# A nanobody against a FeoA family protein, mutation by mutation

The starting design was a 126-residue nanobody set against a FeoA family protein from Nostocales. All the structures and binding outcomes described here came from computation, and none was measured.

Target sequence: MFTPFSFTGCSLELLKPGEKGIIISCKTQDESIRKKLISMGITTGNSIILEQQFPSLIVKFNNISMTIDRQTARAIYVRVVDG

Starting nanobody: QVQLQESGGGLVQAGGSLRLSCAASERISSLYAMGWFRQGPGKEREFAAAINLDGDTLYYADSVKGRFTISRDNDKNTVYLQMNSLKPDDTAVYYCAALKDWSGLPPFTAKSYDYWGQGTQVTVSS

Co-folded model of the target and the binder:
Amino acid sequence: MFTPFSFTGCSLELLKPGEKGIIISCKTQDESIRKKLISMGITTGNSIILEQQFPSLIVKFNNISMTIDRQTARAIYVRVVDG
Amino acid sequence: QVQLQESGGGLVQAGGSLRLSCAASERISSLYAMGWFRQGPGKEREFAAAINLDGDTLYYADSVKGRFTISRDNDKNTVYLQMNSLKPDDTAVYYCAALKDWSGLPPFTAKSYDYWGQGTQVTVSS
């Protein structure tokens, strides 16, 4: 008997280039990361695309491409949009 | 009051490059963000690029990403916009803007910025 696992999100850092997700939560205990997320305009319920993994992370949010460090990307959890 | 002076505009052929400079009247390390906006003929002012001045976040409008690079020189209190692979659609007055204290809005929003330069004309010919 197989019981399916419900998987509702993964860290933005783990997306492949070109993948799109809906931001479901931002999880961090680091106040500097929290402030950076707010200043970038990152909000739950909106879509985000990972554009580049290497050499550095680049994301697209609201038609703006942004550089993002890996610690900050780790704090963003997304539900990947079904392709 | 932060005063901003743009320079580096001019006439250039399509495919060419220009570097814009924006000198600030105070240390840019004391500012929250600086950015570039542009207004083409008959168009609304639009975002081009911005830098959070803690140094680790760069922002680019989709229309310029991969062609424009924003950077800074703290010693000269100057932010630069390197513009490569210029197209006629890049023709605009380019305005430098600065934000001293975070306003609750992101750096790619014109309403975030308290201080504006006079603008420098960039004209890209076919």

Residues are numbered sequentially along each chain, without an antibody numbering scheme.

The nanobody lay along a target strand and reached over to a neighboring helix. Its Leu58, Tyr60 and Asp62 made backbone hydrogen bonds with the target's Thr67, Ser65 and Asn63, respectively. Two framework salt bridges joined binder Asp62 to target Lys60 and binder Lys65 to target Glu51, although Asp62 also sat near Glu51's like charge.

The binder's Tyr59 rested on the target's Met40, Ile64 and Met66, while its Phe47 and Phe108 leaned on Ile64. Around the helix, binder Trp102 covered target Ile38 and Ser39, Tyr32 hydrogen-bonded to Ser39, and Pro106 lay against Gly41 in the adjoining loop.

Each variant was built on, and compared with, the best design up to that point, called the template.

## CDR2 and CDR3 between strand and helix

With Y59W in place, the binder was predicted to bind far worse. Tryptophan at this CDR2 position touched the same target residues as tyrosine, Met40, Ile64 and Met66, and binder Asp62 even added a contact with target Asn63. The contacts do not explain the loss, though the larger ring may have fitted poorly, or the tyrosine hydroxyl may have been missed.

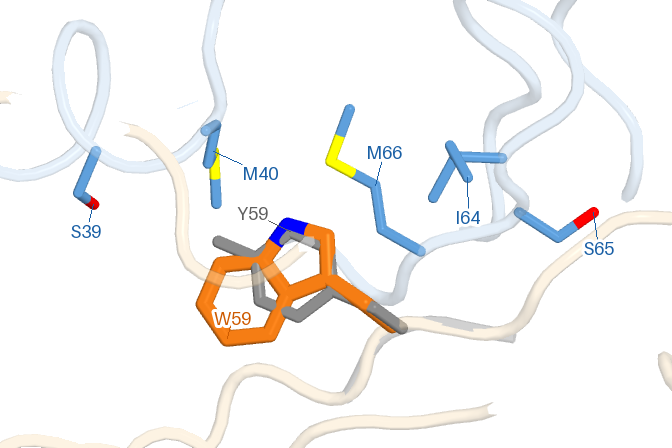
Y59W by target Met40, Ile64 and Met66, with the old side chain in gray, the new one in orange and target residues in blue. Dashes in these pictures mark polar contacts in a single prediction; a bond that most other predictions lack is treated as absent in the text.

For L58H/W102I, the computed result was weaker binding. In CDR2, His58 kept the hydrogen bonds to target Thr67 but no longer packed against it. In CDR3, Ile102 only grazed target Ile38, where tryptophan had covered both Ile38 and Ser39. Either loss of packing could have been responsible.

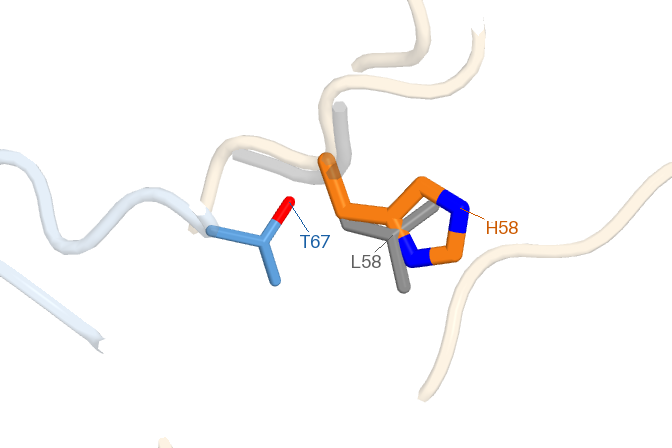
L58H beside the target's Thr67.

When G55D went into the binder, predicted affinity rose. Glycine at this CDR2 position had made no lasting contact, whereas aspartate lay against Lys36 on the target helix and formed a salt bridge with it. The new charge pair apparently outweighed the loss of the hydrogen bond from binder Tyr32 to target Ser39. This variant became the template, and in it the binder's Pro106 rested on the target's Met40.

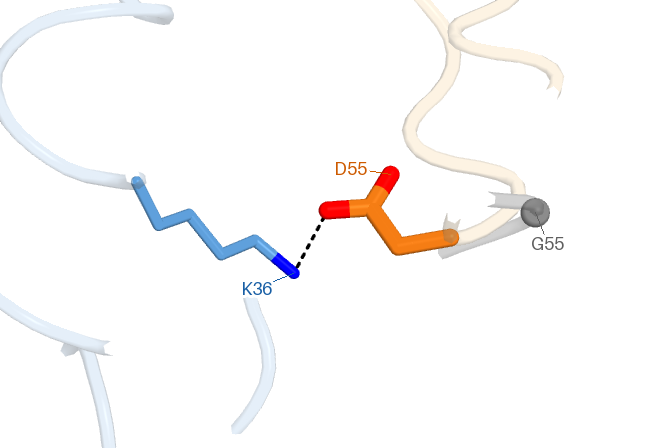
G55D beside the target's Lys36.

The predicted outcome for N52S/P106I was a large loss. Asn52 in CDR2 had brushed target Ser39, and the shorter serine made no steady contact. In CDR3, Ile106 gave up proline's contact with Met40 and scarcely reached Ser39, while binder Trp102 also slipped off Ser39. The loops may have sat less snugly on the helix, but the two mutations could not be told apart.

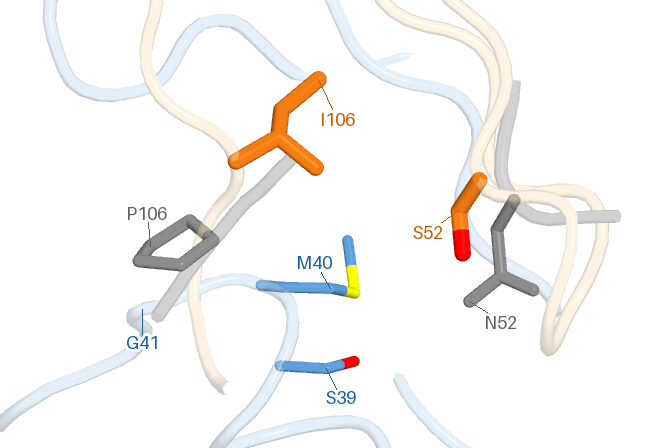
N52S/P106I with the target's Ser39, Met40 and Gly41.

## Along the strand at Thr67

L58E disfavored binding in the model. Glutamate preserved leucine's hydrogen bonds and packing with target Thr67, as backbone bonds often survive a change of side chain. Farther away, however, binder Asp62 lost its backbone bond to target Asn63, and Pro106 came off Met40. A charged side chain here may have shifted how the whole binder sat.

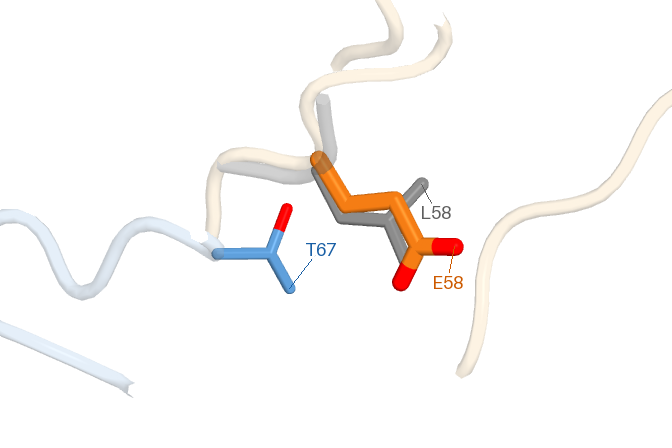
L58E next to the target's Thr67.

Carrying D55K/L58Q, the binder was expected to bind much worse. Gln58 retained all of leucine's contacts with target Thr67. Lys55 still lay against target Lys36, but the salt bridge had given way to two neighboring positive charges. That reversal is the likelier cause, although glutamine may have contributed.

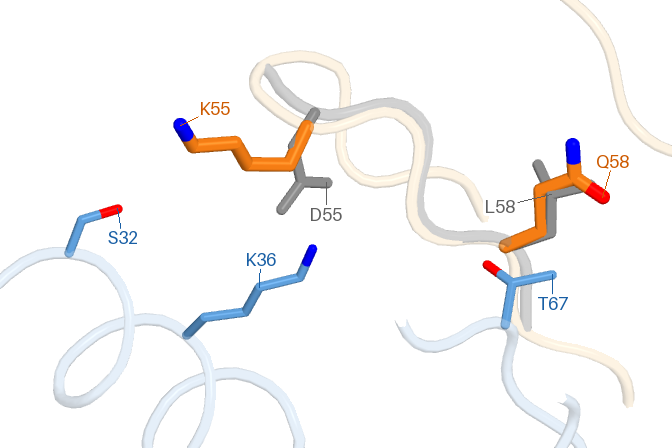
D55K/L58Q with the target's Ser32, Lys36 and Thr67.

The calculation for L58I/L105K gave weaker binding. Isoleucine, which branches closer to the backbone than leucine, held the hydrogen bonds to target Thr67 but lost the packing. In CDR3, Leu105 had lightly touched target Ser39, and lysine found no steady partner. Binder Pro106 also left Met40, so the cost could have come from either loop.

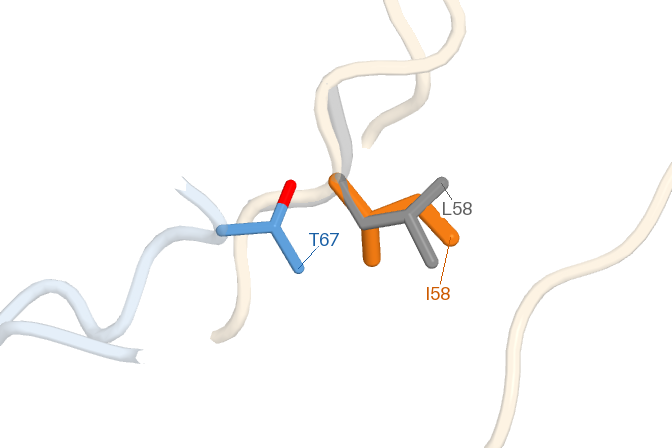
L58I alongside the target's Thr67.

## The loops around the rim

Introducing I28T/P106G lowered predicted affinity. Position 28 in CDR1 had no steady target contact as either residue. Gly106 lost proline's packing on target Met40 and only skimmed Ser39. Trading a rigid proline for flexible glycine may have loosened CDR3, though an indirect effect of Thr28 could not be excluded.

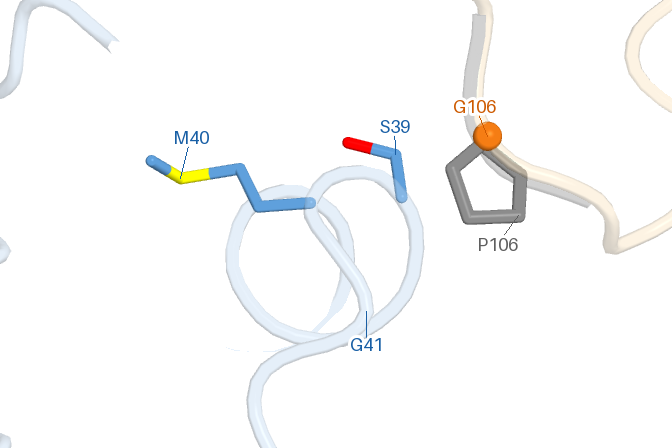
P106G near the target's Ser39, Met40 and Gly41.

Against the template, D56G was a computed wash. Aspartate and glycine at this CDR2 position both made only glancing contact with target Thr67. Unlike its neighbor Asp55, Asp56 had no salt bridge to lose, which probably explains the indifference. The template kept its aspartate.

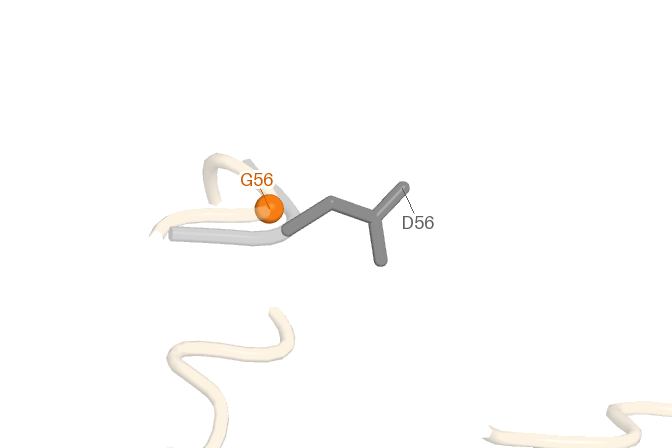
D56G, with no target residue close enough to be drawn.

K111E had an essentially neutral influence on predicted binding. Neither lysine nor glutamate at this CDR3 position made steady contact with the target, so even a full charge reversal seemed to go unfelt. It was not carried forward.

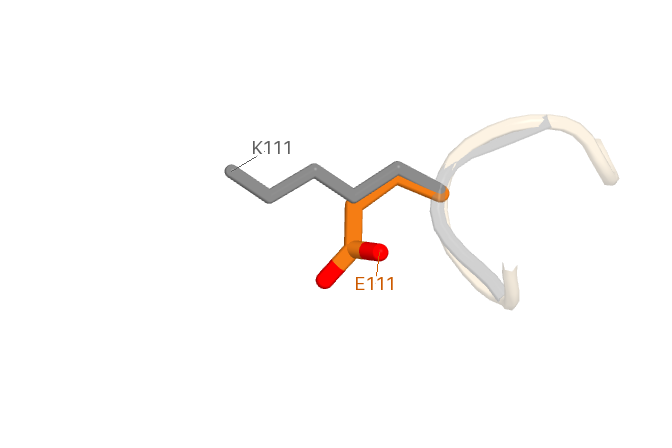
K111E, with no target residue near enough to appear.

## Facing Met40, Ile64 and Met66

With T57N/F108D, the binder was modelled to bind far worse. In the template, Thr57 of CDR2 hydrogen-bonded to target Lys36, and Phe108 of CDR3 rested on Ile64. The variant could not be placed reliably on the target, so its contacts are unknown. Aspartate would be a poor match for that hydrophobic surface, but asparagine might also have disturbed the bond to Lys36.

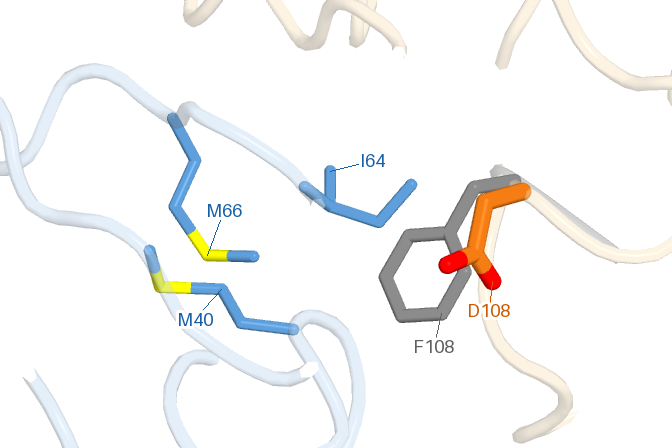
F108D, with the variant laid onto the earlier design's pose, by the target's Met40, Ile64 and Met66.

Computed binding for L58N/Y59Q was much weaker. The model again failed to settle on a trustworthy arrangement. Two polar amides had replaced the leucine against target Thr67 and the ring against Met40, Ile64 and Met66, plausibly removing much of CDR2's nonpolar packing at once.

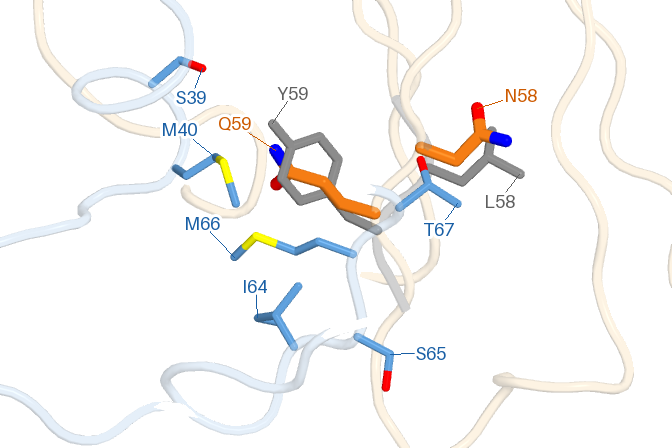
L58N/Y59Q with the target's Met40, Ile64, Met66 and Thr67.

When L58I/Y59S was put in, predicted affinity fell sharply. Here too the binder's position was uncertain. Isoleucine kept position 58 hydrophobic, but serine is far too small to span target Met40, Ile64 and Met66 as tyrosine had. Losing the ring is a reasonable suspect, although Ile58 had also appeared in an earlier variant predicted to be weaker.

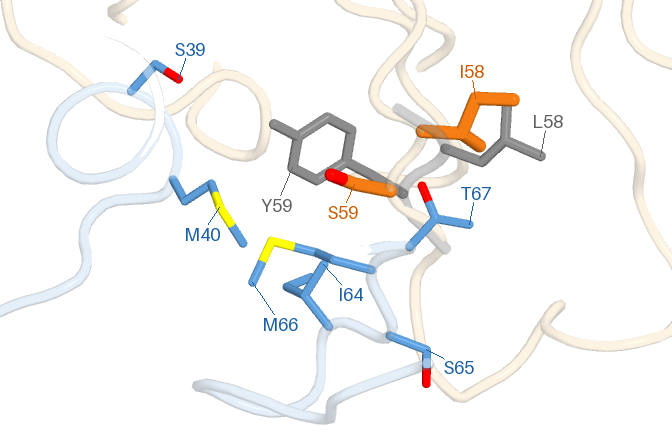
L58I/Y59S with the target's Met40, Ile64, Met66 and Thr67.

## The helix from Lys35 to Met40

Relative to the template, D55N/W102R was a heavy predicted loss. Asn55, similar in shape to aspartate but uncharged, touched target Lys36 without a salt bridge. Arg102 abandoned tryptophan's place on Ile38 and Ser39 and lay against Lys35, another positive residue. Binder Thr57 gained contact with target Met40, but Pro106 lost it, and Asp62 lost its backbone bond to Asn63. Both mutations may have suited this lysine-bearing helix poorly.

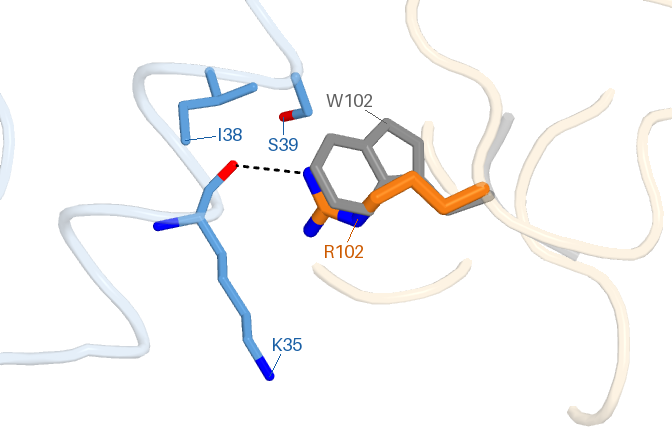
W102R with the target's Lys35, Ile38 and Ser39.

D55I strongly disfavored predicted binding. Isoleucine still packed against target Lys36 but could not pair with its charge, and binder Thr57 again took over from Pro106 on Met40. As a single mutation, this was good evidence that merely touching Lys36 was not enough. Lysine, asparagine and isoleucine at position 55 had all kept the contact and lost the salt bridge.

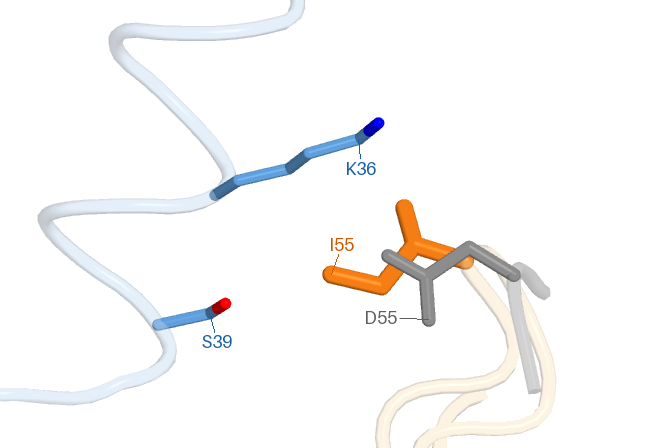
D55I near the target's Lys36 and Ser39.

With Y32F/P106K in place, the binder was expected to bind about as well as the template. Phe32 in CDR1 brushed target Lys35 and Ser39, where tyrosine had brushed only Ser39. Lys106 lay against Gly41 instead of Met40. Binder Trp102 exchanged its packing on Ser39 for a hydrogen bond and gained contact with Lys35, while Pro107 settled onto Ser39. These new contacts may have offset the lost ones, suggesting that proline at 106 was replaceable in some settings. The template stayed as it was.

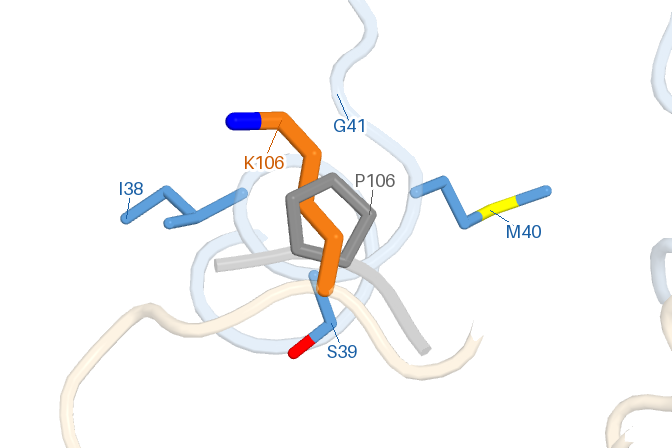
P106K with the target's Ile38, Ser39, Met40 and Gly41.

## CDR3 at the end of the helix

The computed result for F108Y/A110E was tighter binding. Phe108 had packed only on target Ile64. Tyr108 reached Met40 and Met66 as well and hydrogen-bonded to the backbone of Met40, a natural role for its added hydroxyl. Position 110 made no steady contact as alanine or glutamate. The contacts point to the tyrosine, but neither mutation was tried alone, and both were carried into the template.

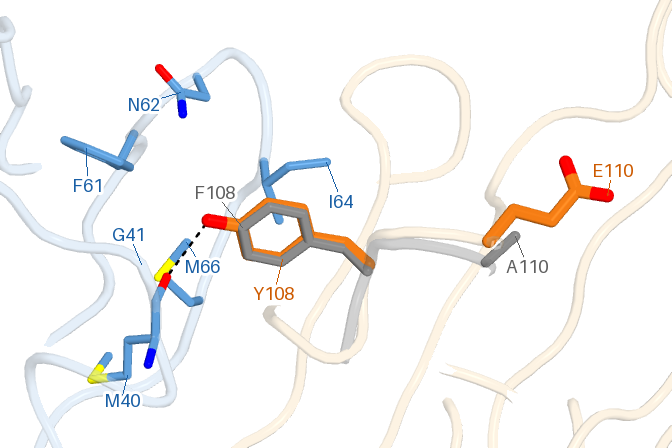
F108Y/A110E with the target's Met40, Gly41, Phe61, Asn62, Ile64 and Met66.

## What the target wants

The best design overall was G55D/F108Y/A110E. It had a confidently modelled interface and was predicted to bind far better than the starting nanobody.

Final nanobody: QVQLQESGGGLVQAGGSLRLSCAASERISSLYAMGWFRQGPGKEREFAAAINLDDDTLYYADSVKGRFTISRDNDKNTVYLQMNSLKPDDTAVYYCAALKDWSGLPPYTEKSYDYWGQGTQVTVSS

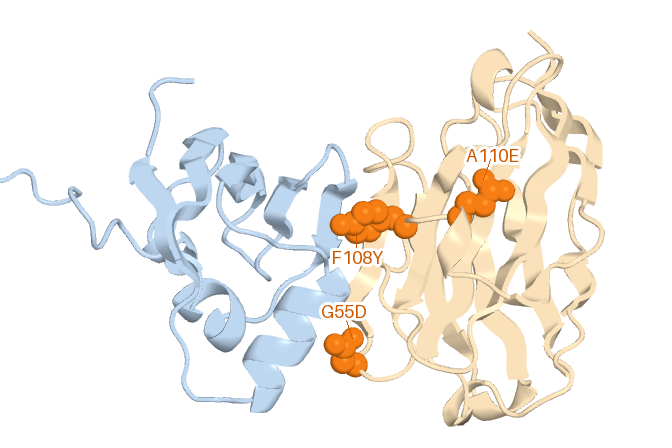
The final complex, with the target in pale blue, the binder in pale orange and the side chains that differ from the start as orange spheres.

The predictions favored aromatic cover for the target's Met40, Ile64 and Met66. The best design supplied it with tyrosines at binder positions 59 and 108, the latter also bonding to the Met40 backbone, and with Phe47 on Ile64. Tryptophan at 59 was disfavored, as were variants with a small or polar residue there or aspartate at 108.

On the helix, they favored a negative charge at binder position 55, facing target Lys36, over neutral or positive side chains. Tryptophan at 102 looked worth keeping against Ile38 and Ser39, although it was only replaced in double mutants. Position 106 gave mixed results, while 56 and 111 tolerated the changes tried.

Along the strand, the best design retained the backbone bonds from binder positions 58, 60 and 62, together with the salt bridges from Asp62 to target Lys60 and from Lys65 to target Glu51. Those framework residues were never varied. Every variant that replaced Leu58 was predicted to be weaker, though only glutamate was tried alone. On balance, the predictions favor keeping that leucine against Thr67, pairing an acid with Lys36, and keeping charges off the hydrophobic patch.